Researcher: The target is a DtxR family transcriptional regulator from Tissierellia: MSKSESQEMYLKTILLLRLGNQTSRSVDVANELGYSKASVSRAVSLLKGEKLIEVVEGGEIVFTNKGKEKALSVLERYKVLVKILKKLGLDDEEADEEACKLEHVIGDELYAKLKEFSEREDG

The starting binder is this 65-residue minibinder: VEYLTVEQVRRIVRRAKNEDAKIFGLRLLRRAKREGGITAEYVRRNLPPSAAEFLERVEEELARR

Here is the predicted structure of the unmutated complex.
Amino acid sequence: MSKSESQEMYLKTILLLRLGNQTSRSVDVANELGYSKASVSRAVSLLKGEKLIEVVEGGEIVFTNKGKEKALSVLERYKVLVKILKKLGLDDEEADEEACKLEHVIGDELYAKLKEFSEREDG
Amino acid sequence: VEYLTVEQVRRIVRRAKNEDAKIFGLRLLRRAKREGGITAEYVRRNLPPSAAEFLERVEEELARR
């Protein structure tokens, strides 16, 4: 997984934790992903250095405006991909797994076409 | 004891119709698969209001046993 793809995964994870009314500290992210605390701490430092997140008093991770926009974009891609993969016959678990792989690598032009396809009603 | 097995969580995800119930339910299913199950307390604390369908199905499942 490339550095950018890894960052997108972390941003989406933080977003989902915050939306779910859970705390979003480094330990919470590590528990969510099943990764070591050291690996997650390094990723959080990189995201902070790129001004995508801030770490506030108490260790809570919050988004900058830029970071939130990027996290929401990744989540939108995930949703579009899941919808399409289910139309193609994958079950929920298969679609989730494959969408998580694809959401980081498809280009903008392809994504735009996939989004149009996902919004099409076949009946 | 308020504990859900992996299969109980999987079943609830399969039956859910609401998009957020599916998304957050799949997140919880991944956790349950890693840990061999998941507590009802964790589920209640980790769902947005828009995923209420998932929680409703969890509570129904717990009421059976």

Where do they meet?

Modeller: Mainly along the binder's second helix. It faces a largely helical target surface, including Leu16, Tyr78 and Val82, the basic Lys79 and Lys86, and the acidic Glu32, Asp92, Glu93 and Asp96. All structures and binding outcomes here are computed, not measured. Each trial edits the parent, meaning the best design so far.

Researcher: True or false: Val13→Arg is predicted to cost the binder some binding.

Modeller: True, predicted binding is lost. In the binder's first helix, Val13 rests against the target's Asp92. Arginine keeps that contact and adds a salt bridge, so the contacts don't explain the loss. Valine stays.

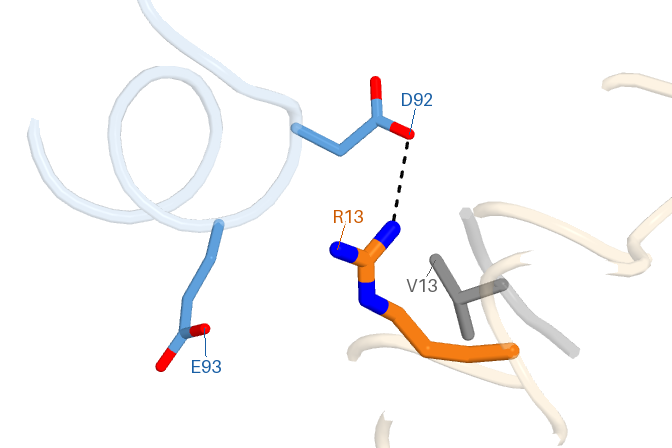
Val13→Arg near the target's Asp92 and Glu93, with the old side chain gray, the new one orange and target residues blue. Throughout, dashed lines are the polar contacts of just the one model drawn; the text follows the consensus of the predictions, so the two can differ.

Researcher: True or false: the Glu35→Gln variant is predicted to bind less tightly than the parent.

Modeller: False; predicted binding is roughly equal. Neither side chain at this second-helix position keeps contact with the target, which may be why the charge matters little. The parent stands.

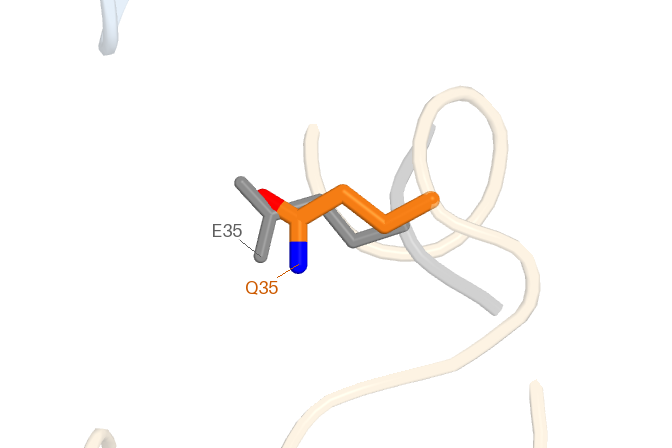
Glu35→Gln, with no target residue close enough to draw.

Researcher: Would Lys22→Ala, Ile23→Phe, Glu56→Arg and Arg57→Phe together outperform the parent?

Modeller: No, they are predicted to underperform by far. Alanine gives up Lys22's salt bridge to the target's Asp92. Phe23 keeps isoleucine's contacts with the target's Tyr78 and Lys79 and also reaches Val82 and Lys83, while the binder's Glu19 switches its salt bridge from Lys79 to Lys83. Binder positions 56 and 57 stay clear of the target. No single edit can be blamed, and none is kept.

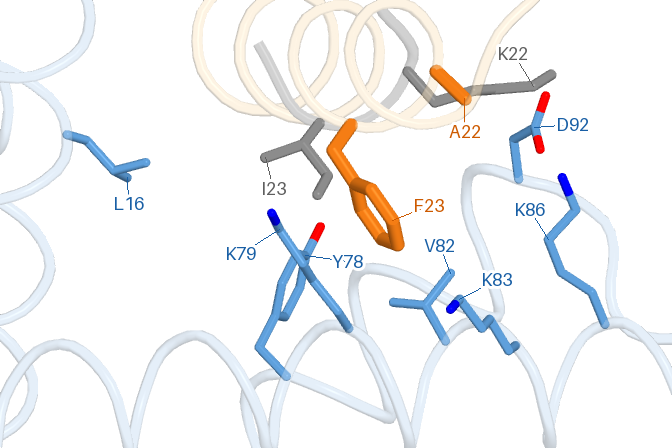
Ile23→Phe and Lys22→Ala beside the target's Tyr78, Lys79, Val82 and Asp92.

Researcher: What is your verdict on Val13→Lys, Lys22→Tyr, Arg27→Leu and Leu47→Gln together?

Modeller: Unfavourable; predicted binding drops sharply, and no reliable bound arrangement emerges. In the parent, the binder's Arg27 pairs with the target's Glu32 and hydrogen-bonds to Leu16's backbone. A leucine side chain can do neither. That may contribute, but the other edits also alter residues touching the target, at Asp92 and Gly20. All are dropped.

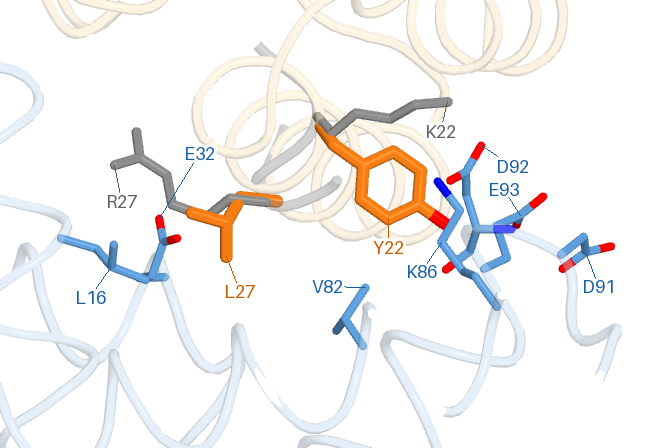
Arg27→Leu and Lys22→Tyr, laid onto the parent's pose, near the target's Leu16, Glu32 and Asp92.

Researcher: What do Glu19→Arg, Lys22→Leu, Phe24→Tyr and Leu29→Ser do to predicted affinity?

Modeller: They lower it greatly, leaving the binder's placement uncertain. Binder residues Glu19 and Lys22 had salt bridges to the target's Lys79 and Asp92; one charge is now reversed and the other removed. The binder's Phe24, against the target's Leu16 and Leu19, and its Leu29, against Glu93, both become more polar. Any of these could matter, and the parent stays.

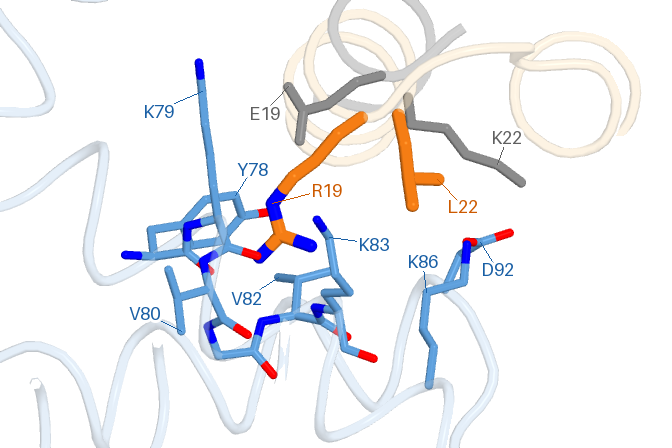
Lys22→Leu and Glu19→Arg, overlaid on the parent's pose, near the target's Lys79, Lys86 and Asp92.

Researcher: Is the version with Lys22→Ala, Ile23→Phe, Lys33→Arg and Leu47→Val a better binder than the parent?

Modeller: No, it's predicted to be poorer, and is set aside. Arg33 preserves the salt bridge to the target's Glu93, but in the binder's loop Val47 only grazes the target's Gly20, where Leu47 made a backbone hydrogen bond. Again the binder's Ala22 loses Asp92, Phe23 spreads further, and Glu19 leaves Lys79. The Ala22 and Phe23 pair is a suspect, though neither is tested alone.

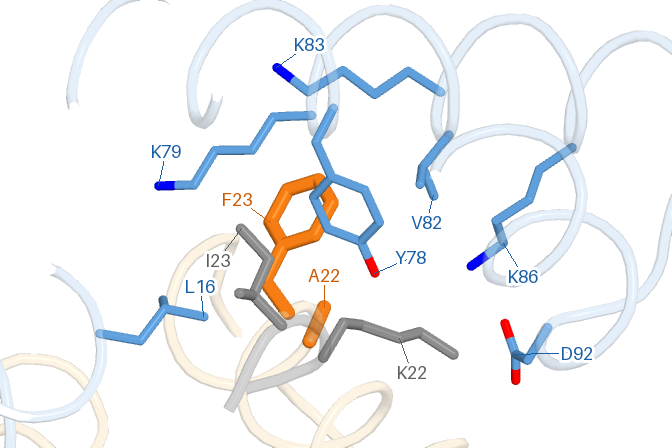
Ile23→Phe and Lys22→Ala with the target's Tyr78, Val82, Lys83 and Asp92.

Researcher: True or false: Arg57→Tyr is predicted to cost some binding.

Modeller: False; it gains predicted binding and becomes the parent. Position 57, in the binder's fourth helix, has no lasting target contact before or after. Elsewhere, the binder's Asp20 gains a salt bridge to the target's Lys79. The effect may be indirect, through how the binder's helices settle.

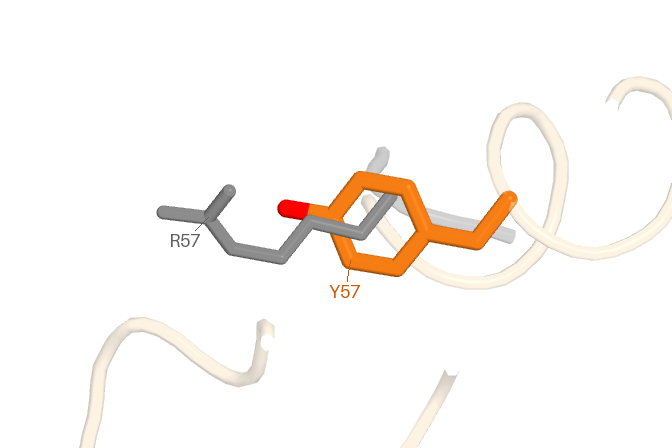
Arg57→Tyr, with no target residue near enough to show.

Researcher: True or false: the Phe24→Gln variant is predicted to bind less tightly than this parent.

Modeller: True, it binds less tightly in the prediction. In this parent, second-helix Phe24 only brushes the target's Gln22. Glutamine hydrogen-bonds to the backbone of the target's Leu16, and the binder's Arg27 gains packing against Glu32. Those gains leave the decline unexplained, and the edit is not adopted here.

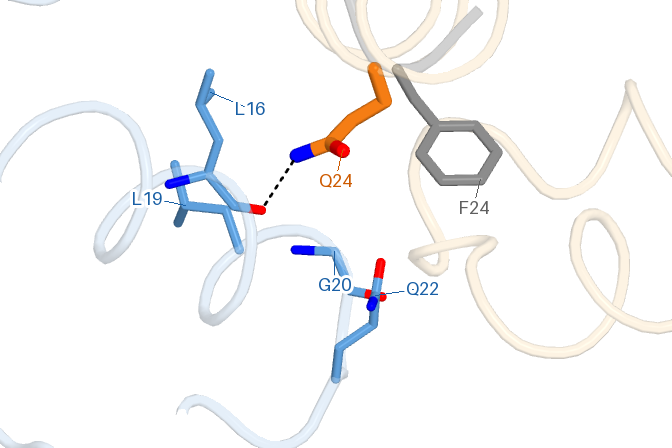
Phe24→Gln near the target's Leu16, Leu19 and Gln22.

Researcher: Would Lys22→Tyr alone outperform the parent?

Modeller: No, the two are predicted to tie. Tyrosine still lies against the target's Asp92, with a hydrogen bond replacing the salt bridge, so a positive charge seems dispensable here. The binder's Lys33 gains packing on the target's Glu93, while its Glu19 loses the bridge to Lys79. The parent is unchanged.

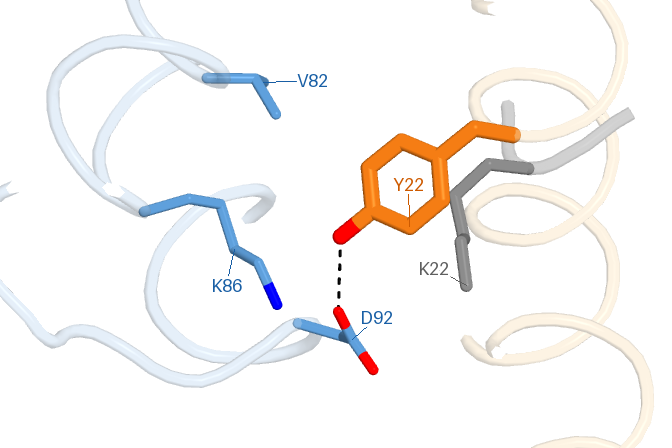
Lys22→Tyr beside the target's Val82, Lys86 and Asp92.

Researcher: What is your verdict on Arg45→Leu?

Modeller: Neutral; predicted binding is flat. Neither residue at this third-helix position holds a contact with the target, so there is probably little to lose or gain. Arginine stays.

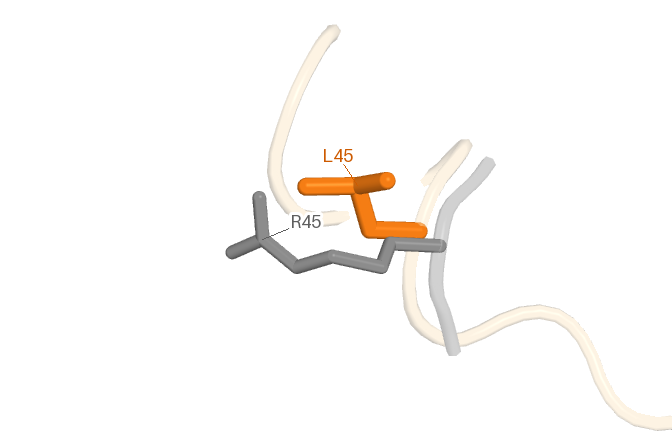
Arg45→Leu, with no target residue within drawing range.

Researcher: What does Arg27→Tyr do to predicted affinity?

Modeller: It lowers it steeply, with no dependable docking. The binder's Arg27 lies against the target's Leu16, hydrogen-bonds to Gln22 and pairs with Glu32. Its flexible stem and charged tip seem to suit that mixed patch in a way a rigid, neutral ring does not. Arginine stays.

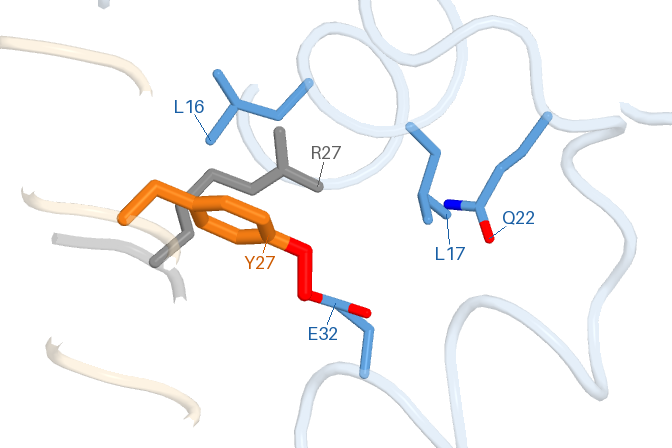
Arg27→Tyr near the target's Leu16, Gln22 and Glu32.

Researcher: Is the Leu26→Lys version a better binder than the parent?

Modeller: No, it's predicted to be far poorer, and its position on the target is unresolved. Midway along the binder's second helix, Leu26 fits against the target's Asp92 and Asp96. Those acids might seem to invite lysine, but I infer that compact, nonpolar packing matters more here. Leucine stays.

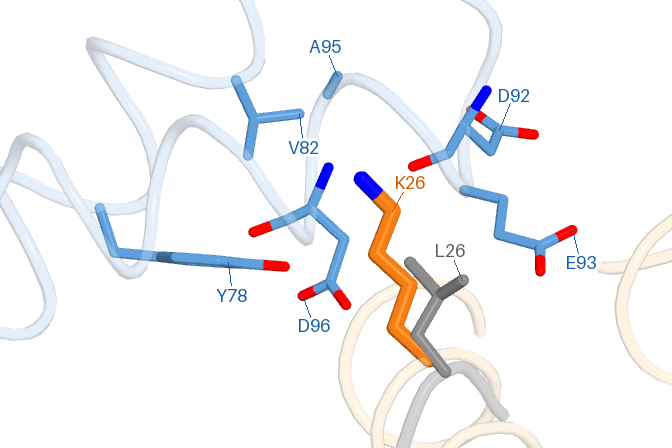
Leu26→Lys, placed on the parent's pose, among the target's Tyr78, Val82, Asp92 and Asp96.

Researcher: True or false: Ile23→Thr, Leu26→Ile, Arg30→Ala and Pro49→Met together are predicted to cost binding.

Modeller: True, much predicted binding is lost, and no trustworthy complex results. Threonine offers less nonpolar surface where Ile23 met the target's Leu16, Tyr78 and Lys79. Isoleucine reshapes binder position 26, and alanine cannot make Arg30's salt bridge to the target's Asp96. The binder's loop residue Pro49 scarcely met the target. The effects can't be separated, and the set is dropped.

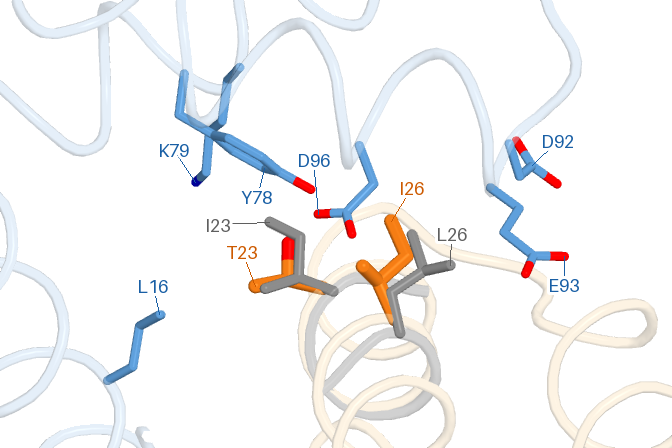
Leu26→Ile and Ile23→Thr, laid onto the parent's pose, near the target's Tyr78, Lys79, Asp92 and Asp96.

Researcher: True or false: a variant with Glu19→Lys, Asp20→Glu, Arg27→Glu and Arg30→Tyr is predicted to bind less tightly.

Modeller: True, far less tightly in the prediction, with no convincing placement. All four original residues made salt bridges. In the parent's arrangement, the binder's Lys19 would face the target's Lys79 and its Glu27 would face Glu32, while Tyr30 offers Asp96 no charge. Only Asp20→Glu conserves charge. Repulsion is a plausible cause, and none is kept.

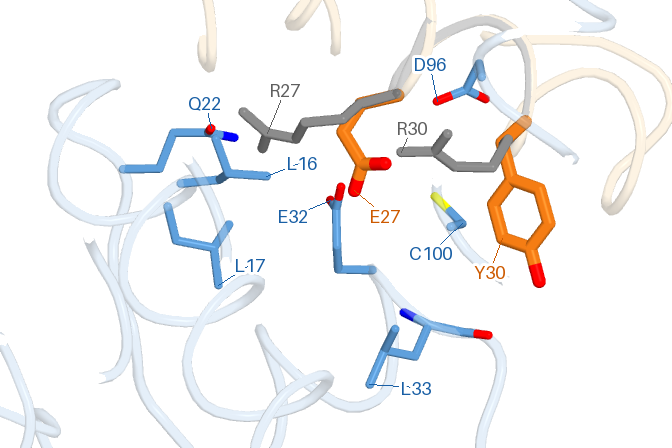
Arg27→Glu and Arg30→Tyr, overlaid on the parent's pose, near the target's Leu16, Glu32 and Asp96.

Researcher: Would Leu26→Arg outperform the parent?

Modeller: No, it is predicted to underperform badly. Arginine forms a salt bridge with the target's Asp92 and a hydrogen bond with Tyr78, but comes close to the positive Lys86. The binder's Lys22 loses Asp92, and its Glu19 loses the bridge to Lys79. As with lysine, a long cation seems to fit poorly here, so leucine remains.

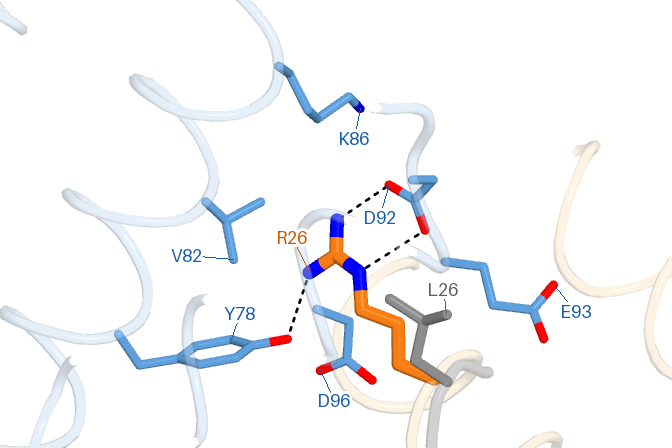
Leu26→Arg among the target's Tyr78, Lys86, Asp92 and Asp96.

Researcher: What is your verdict on Ile12→Ala, Lys22→Tyr, Phe24→Gln and Asn46→Thr together?

Modeller: Favourable; predicted binding goes up, and this becomes the parent. The binder's Tyr22 trades lysine's salt bridge for hydrogen bonds to the target's Asp92 and Lys86, and reaches Val82. Its Gln24 bonds to the backbone of the target's Leu16. Thr46 rests on the target's Leu17, whereas Asn46 bonded to Gln22. Binder position 12 makes no steady contact either way. Alone, Tyr22 tied and Gln24 did worse, so context seems to matter and no single edit earns the credit.

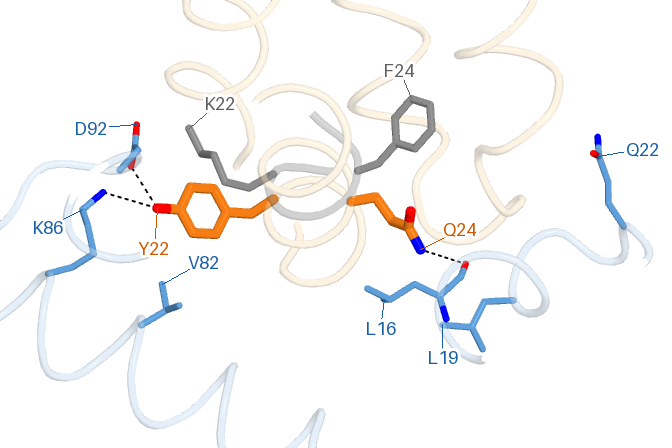
Lys22→Tyr and Phe24→Gln with the target's Leu16, Val82, Lys86 and Asp92.

Researcher: Which design is best overall?

Modeller: That one, carrying Ile12→Ala, Lys22→Tyr, Phe24→Gln, Asn46→Thr and Arg57→Tyr. It is predicted to bind far better than the start, with a confidently modelled interface.

Its sequence is: VEYLTVEQVRRAVRRAKNEDAYIQGLRLLRRAKREGGITAEYVRRTLPPSAAEFLEYVEEELARR

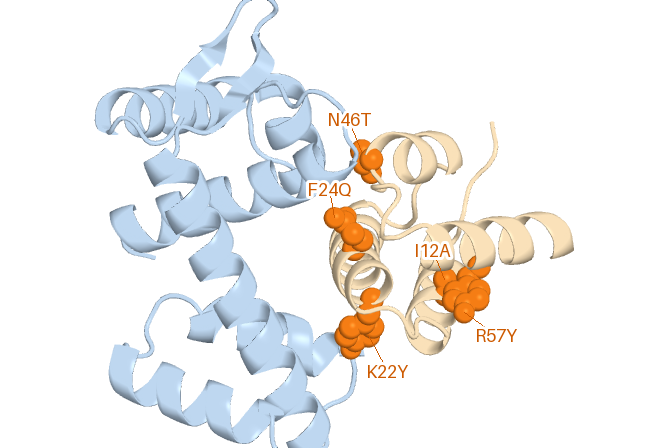
The final complex, with the target pale blue, the binder pale orange and side chains differing from the start as orange spheres.

Researcher: So what does this target want from a binder?

Modeller: The predictions favour an interface carried by the binder's second helix. Single edits argue most strongly for leucine at 26, against the target's Asp92 and Asp96, and arginine at 27, spanning Leu16 and Glu32.

Less directly, they favour binder acids at 19 and 20 for the target's Lys79, isoleucine at 23 for Tyr78, and basic residues at 10, 30 and 33 for Glu93 and Asp96. Binder position 22 accepts lysine or tyrosine, both able to bond with Asp92. Gln24 and Thr46 are supported only within the final combination, and Tyr57 helps without touching the target.

Avoid long positive side chains at binder position 26, arginine at 13, replacing Arg27, and probably reversing paired charges. A new salt bridge or hydrogen bond does not by itself mean better predicted binding.